# Substitutions in a minibinder against a DUF177 domain-containing protein

The target was a DUF177 domain-containing protein from Gemmatimonadota.

Target sequence: MLRIDVRALHEGPVETTGLLEPGDETFGGLGLEFDGPVAVEGRLSQTGDDEFFWKAHVKGRVRGTCRRCLRDMVSDLDTEVGVLFSADPDAVEDPAVYPLSAPVIQVDVRPAVREEIALAASAYPLCRQECAGLCARCGADLNDGPCSCTAPSS

Starting binder sequence: LDLFKLFKAVKGFLIAYFKEVKKNGGPKNEKMYEMAKKMFREHLNITSEEEFKKKMRDQEFRDLFFDIIDEILKDPEYRKIFKKALRQ

Predicted starting complex, target first:
Amino acid sequence: MLRIDVRALHEGPVETTGLLEPGDETFGGLGLEFDGPVAVEGRLSQTGDDEFFWKAHVKGRVRGTCRRCLRDMVSDLDTEVGVLFSADPDAVEDPAVYPLSAPVIQVDVRPAVREEIALAASAYPLCRQECAGLCARCGADLNDGPCSCTAPSS
Amino acid sequence: LDLFKLFKAVKGFLIAYFKEVKKNGGPKNEKMYEMAKKMFREHLNITSEEEFKKKMRDQEFRDLFFDIIDEILKDPEYRKIFKKALRQ
Repeated sequence: MLRIDVRALHEGPVETTGLLEPGDETFGGLGLEFDGPVAVEGRLSQTGDDEFFWKAHVKGRVRGTCRRCLRDMVSDLDTEVGVLFSADPDAVEDPAVYPLSAPVIQVDVRPAVREEIALAASAYPLCRQECAGLCARCGADLNDGPCSCTAPSS
Repeated sequence: LDLFKLFKAVKGFLIAYFKEVKKNGGPKNEKMYEMAKKMFREHLNITSEEEFKKKMRDQEFRDLFFDIIDEILKDPEYRKIFKKALRQ
């Protein structure tokens, strides 16, 4: 449940648990290819009038490339989220604050899921700890062995 | 994620970053400052996707590009600036 009725928060924080399929509308237009669903495990709490703090883990597997050798790889993403949802028009200047429309009846955390997973996907890891990368001259994957470009040839 | 869009967001980040460094009378993080200067000085004029793809063949450029992103993602204030740049 990733849309929370604010009345449920009167009794304390509410768990925000859900699976978002790779084709979920939440991720439309990001250009991300997920290898399986995106898992959300979080807690939403009220911190003031029409102000809510969301703390969560967002986990997914994304298809990308190694930062050095550019091989296709799947990366595990596990990011911690701490953001505010607020109806205060002055608060929207802060990128860590997500706007709510008055009257606030529900808080939908999916916009934060979208943005935080996109941020995590901006980090491109190595395919292996000792990745040799590509030859600067010919583009050969040096993990497959040396290329002829480094041989003396005078 | 589109790497050229990501590169444009890094450029947007760097513009805002240098404004903050000037406003504050200097950088707080020398490592980030040196990497930011190198990216700005050497690569500011990359404006086409074709030129960006050519630069991505260079491992020193890739390392610099992704090292900057790694430092951005570690700092809550840098993350805010970067998030705004990605929204553009």

All structures and binding changes here were predicted by a computational model, not measured.

## Step 1: F66→H

F66→H, in the binder's fourth helix, was predicted to impair binding. The phenylalanine had rested against target R67 and Y124, but with histidine the binder could not be placed reliably. A smaller, more polar ring is probably a poorer partner for the arginine's long side chain and the tyrosine's ring. The starting design remained the baseline.

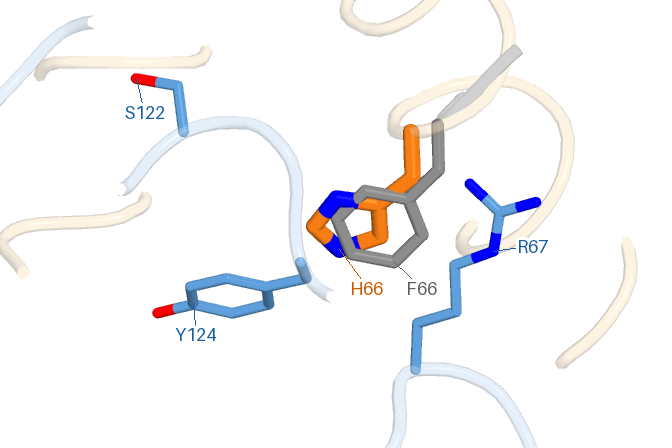
Binder F66→H beside target R67, S122 and Y124, with the old side chain gray, the new one orange and target residues blue. Each close-up shows one of several predicted models, with close polar atoms joined by dashes; only those that persist from model to model count as bonds in the text.

## Step 2: L3→A and D67→N

Together, L3→A in helix 1 and D67→N in helix 4 were predicted to improve binding, and both entered the baseline. Alanine gave up the leucine's contact with target Y124, while asparagine replaced a salt bridge to target R67 with a hydrogen bond.

The binder also shifted, bringing its K11 and I15 against target Y124 and its F18 against target L70, while losing some contacts elsewhere. The new placement may explain the gain, but neither substitution can be credited alone.

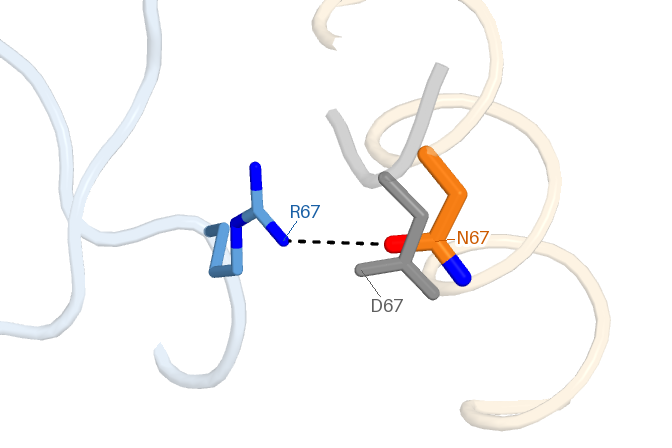
Binder D67→N beside target R67.

## Step 3: K5→L

Predicted binding improved with K5→L in helix 1. The lysine had no lasting partner, whereas leucine met target L30, a natural pairing of hydrophobic side chains. The binder moved again, giving up the recent contacts of its K11, I15 and F18 and settling its L1 against target L30, L32 and A118. This nonpolar cluster plausibly outweighed the losses, and K5→L was carried forward.

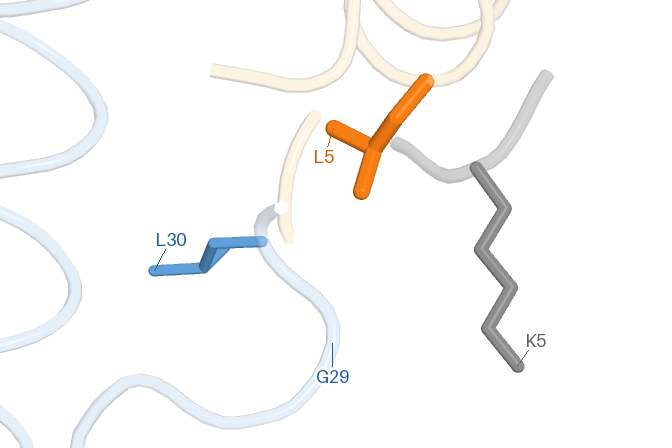
Binder K5→L beside target G29 and L30.

## Step 4: F82→H

F82→H in helix 5 was predicted to impair binding severely and was dropped. Phenylalanine had lain against L119 and S122 on a target helix, and histidine kept only L119. The binder shifted, and its L1 lost target L30, L32 and A118. A polar ring seems ill suited to covering the target's leucine, and the disturbance reached well beyond that spot.

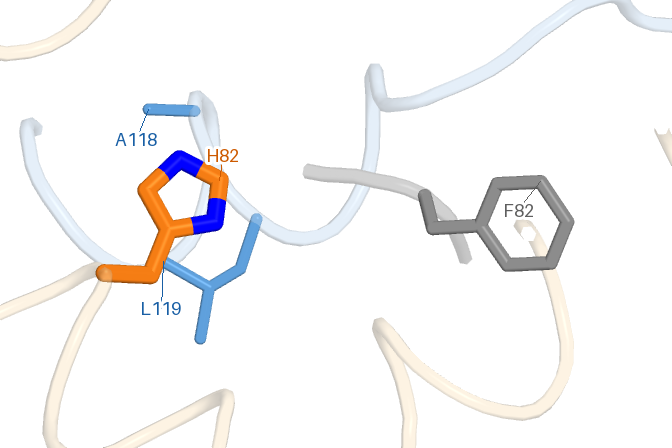
Binder F82→H near target A118 and L119, with the old binder overlaid on the new pose.

## Step 5: F66→M and D70→E

Combining F66→M and D70→E in helix 4 sharply impaired predicted binding, so the baseline stood. Local contacts offer little explanation: methionine retained target R67 and Y124 and added A123, while glutamate preserved the salt bridge to target R67. The cost may have arisen at the binder's N-terminus, where L1 lost target L32 and A121, and D2 lost its backbone hydrogen bond to target L30.

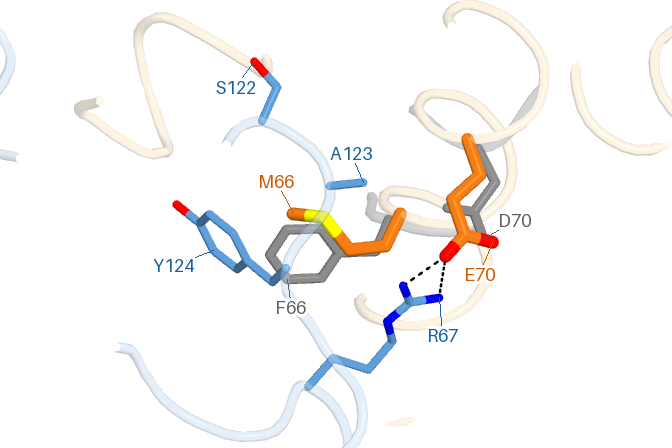
Binder F66→M and D70→E with target R67, S122, A123 and Y124.

## Step 6: R79→I and K80→L

The helix 5 pair R79→I and K80→L was predicted to impair binding greatly and was discarded. Isoleucine traded a salt bridge with target E116 for contacts with target P95 and L119. Leucine leaned on target E93 and P95, where lysine had only grazed D94 and P95. Removing positive charges beside this acidic surface probably hurt, as may an accompanying shift that loosened binder L1.

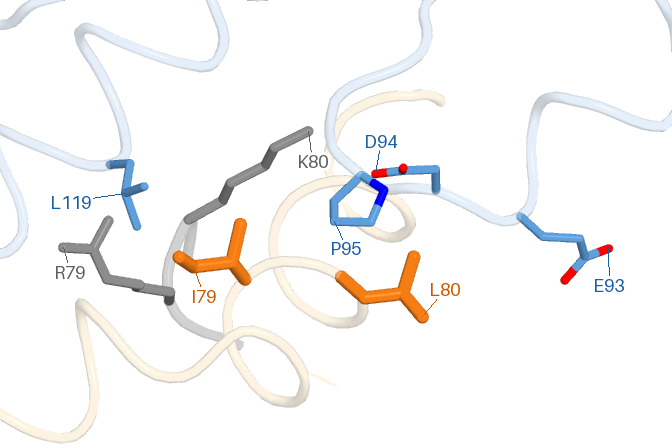
Binder R79→I and K80→L near target E93, D94, P95 and L119, with the old binder overlaid on the new pose.

## Step 7: F66→W and R87→Y

F66→W in helix 4 with R87→Y in helix 5 badly impaired predicted binding, and neither was kept. Binder R87 had formed a salt bridge with target E115 and a hydrogen bond to the backbone of target P95. Tyrosine lacks that charge, and tryptophan may be too bulky beside target R67 and Y124. The variant's placement was too uncertain to check either idea.

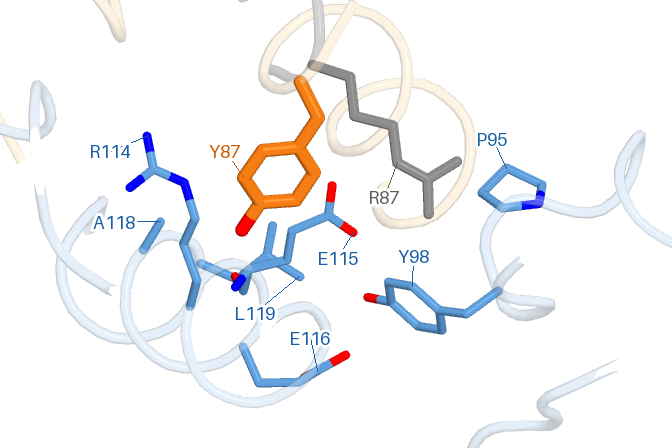
Binder R87→Y near target P95, Y98, E115 and E116, with the variant overlaid on the earlier pose.

## Step 8: D63→E and R79→A

D63→E in helix 4 and R79→A in helix 5 were jointly predicted to impair binding, leaving the baseline unchanged. Glutamate only brushed target R68, with which the shorter aspartate had formed a salt bridge. Alanine lost the bridge to target E116 and scarcely reached target L119. Either lost charge pair could be responsible, and position 63 showed that keeping a charge need not preserve its geometry.

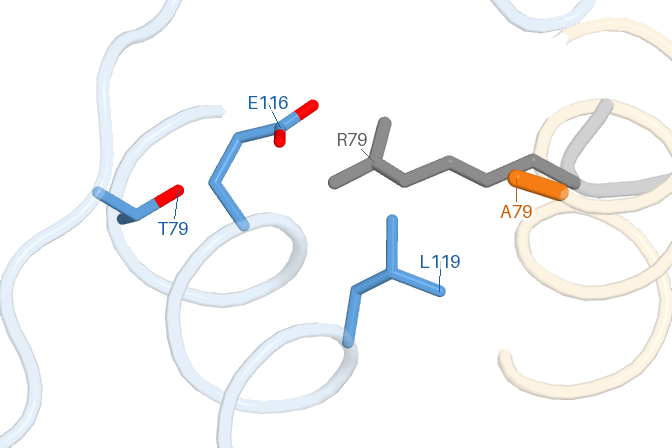
Binder R79→A with target T79, E116 and L119.

## Step 9: R62→F and F66→Y

R62→F and F66→Y, both in helix 4, were predicted to impair binding heavily and were set aside. No dependable bound arrangement emerged. Binder R62 had donated hydrogen bonds to the backbone of target R67 and R68, which a phenylalanine side chain cannot do. Tyrosine added a hydroxyl to the ring that had faced target R67 and Y124, but its share of the loss is unknown.

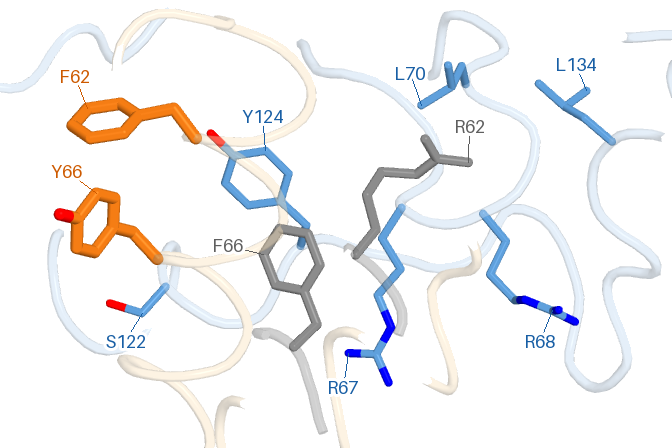
Binder R62→F and F66→Y near target R67, R68, L70 and Y124, with the variant overlaid on the earlier pose.

## Step 10: L1→Q

At the binder's N-terminus, L1→Q greatly impaired predicted binding. Leucine had nestled among target L30, L32, A118, A121 and S122 and made a backbone hydrogen bond with target Y124. Glutamine managed only a backbone hydrogen bond with target G31, and binder D2 and A3 lost backbone bonds too. This mostly nonpolar patch appears to need a hydrophobic anchor, and L1 stayed.

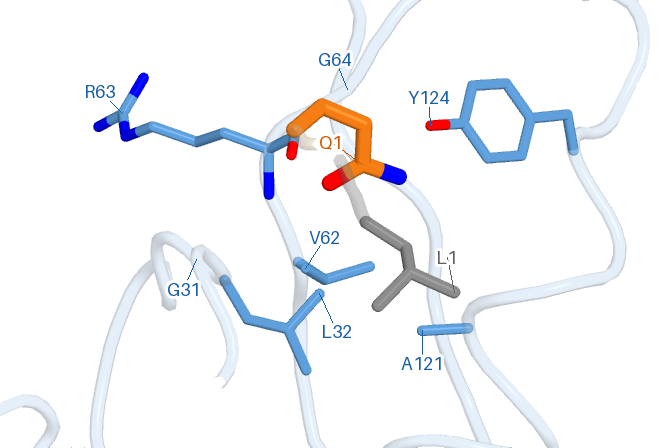
Binder L1→Q near target G31, L32, A121 and Y124, with the old binder overlaid on the new pose.

## Step 11: F4→W and L44→P

F4→W in helix 1 and L44→P in a loop were predicted to improve binding, and both joined the baseline. Neither position held a lasting contact with the target before or after. Binder Q59 newly met target G133, but the contacts otherwise leave the gain unexplained. An indirect effect on the binder's shape is possible, since proline restricts the backbone and tryptophan adds bulk.

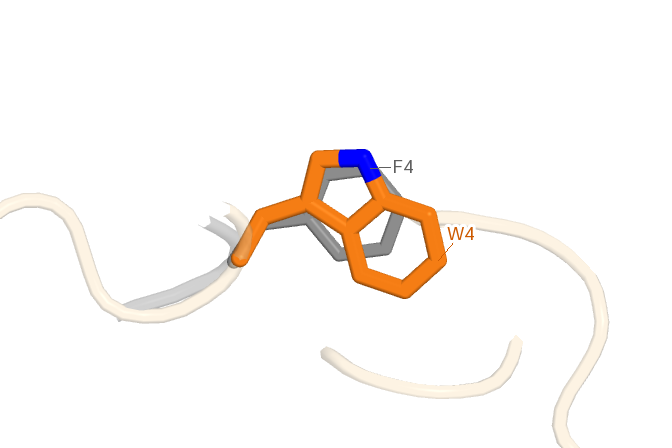
Binder F4→W, with no target residue near enough to draw.

## Step 12: D2→S and L6→D

D2→S near the N-terminus and L6→D in helix 1 strongly impaired predicted binding and were not retained. Serine lost the backbone hydrogen bond with target L30. Aspartate kept leucine's partners, target S122 and Y124, and even hydrogen-bonded to them, yet binder L1 lost target L30, A118 and A121. The new bonds perhaps could not repay a loosened anchor and the cost of taking a charge out of water.

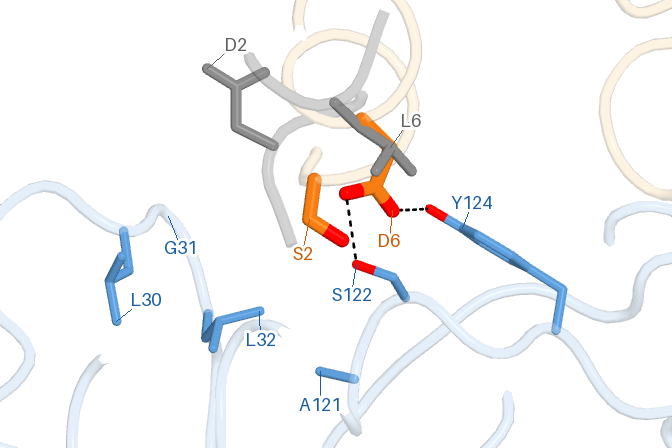
Binder D2→S and L6→D with target L30, G31, L32, A121, S122 and Y124.

## Step 13: L6→A and D70→A

L6→A in helix 1 plus D70→A in helix 4 was predicted to impair binding severely, so the baseline held. The alanines removed both the bulk that had met target S122 and Y124 and the charge that had paired with target R67. The binder's position became uncertain, and either loss could have contributed.

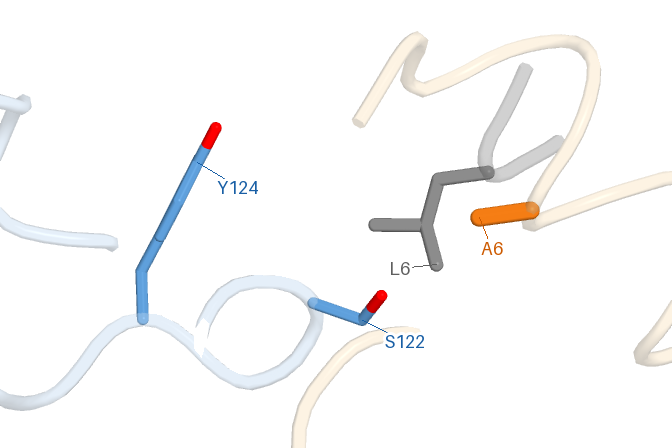
Binder L6→A beside target S122 and Y124.

## Step 14: L6→I and L86→V

Predicted binding was greatly impaired by L6→I in helix 1 with L86→V in helix 5, and both leucines stayed. Isoleucine kept target S122 but lost Y124, while valine only skimmed target L119, on which leucine had rested. Both replacements are hydrophobic but branch closer to the backbone, suggesting that shape and reach mattered at one or both sites.

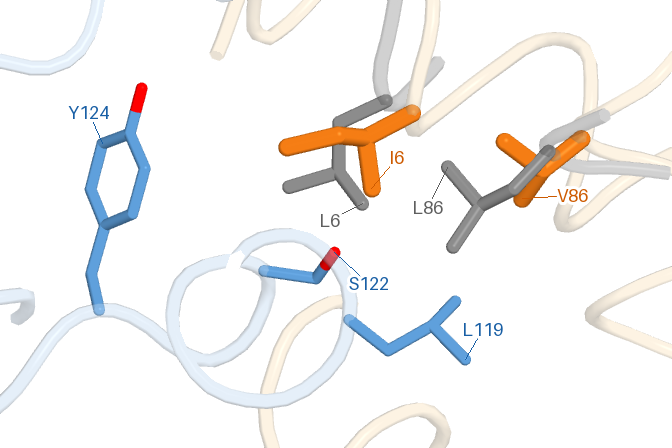
Binder L6→I and L86→V with target L119, S122 and Y124.

## Step 15: K28→R and R57→K

K28→R in a loop and R57→K in helix 3 left predicted binding essentially unchanged. Both preserved a positive charge at positions that engaged the target neither before nor after, which probably explains the neutral result. The baseline was retained.

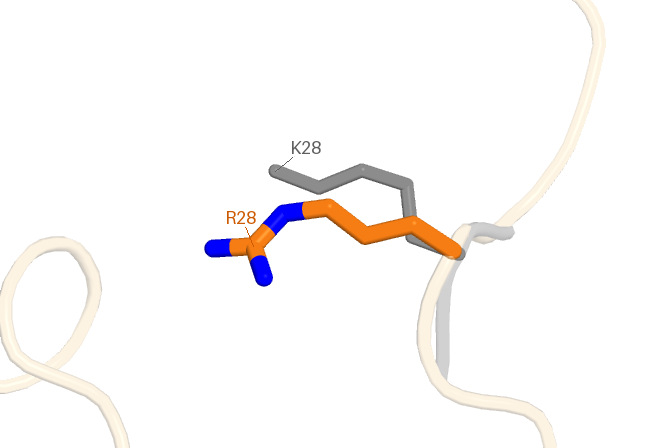
Binder K28→R, with no target residue near enough to draw.

## The final design

The best design came from step 11 and carried L3→A, F4→W, K5→L, L44→P and D67→N. It was predicted to bind far better than the start, with a confidently modelled interface.

Final binder sequence: LDAWLLFKAVKGFLIAYFKEVKKNGGPKNEKMYEMAKKMFREHPNITSEEEFKKKMRDQEFRDLFFNIIDEILKDPEYRKIFKKALRQ

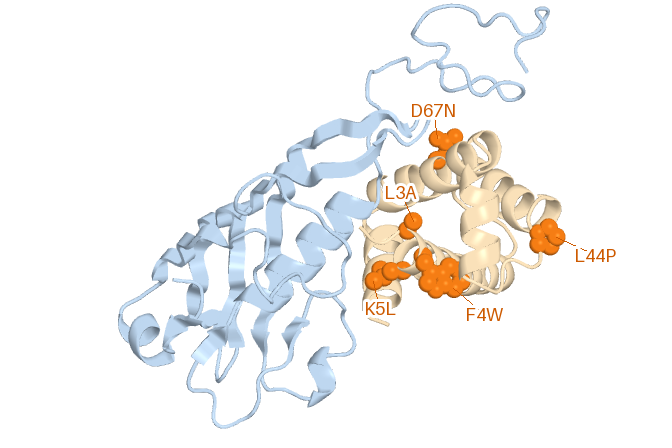
The final complex, with the target pale blue, the binder pale orange and side chains that differ from the start as orange spheres.

## What this target wants from a binder

The predictions favored hydrophobic side chains against target L30 and the stretch from A118 to Y124. Single substitutions supported leucine at binder positions 1 and 5 and phenylalanine at 66 and 82, although L5 had no steady contact in the final model. Binder L6 and L86 extended this surface, with evidence only from paired substitutions.

Around that core, the favored design matched the target's charges. Binder D63 and D70 paired with target R68 and R67, respectively, while binder R62 hydrogen-bonded to that loop's backbone. Binder R79 and K83 met target E116, and binder R87 met target E115. None of these charges was tested alone.

The predictions argued against polar replacements for the hydrophobic anchors, against stripping positive charge from helix 5, and against assuming that similar side chains are interchangeable at the interface. Every variant that replaced binder F66 or L6 fared worse, and several large losses coincided with binder L1 slipping from its patch.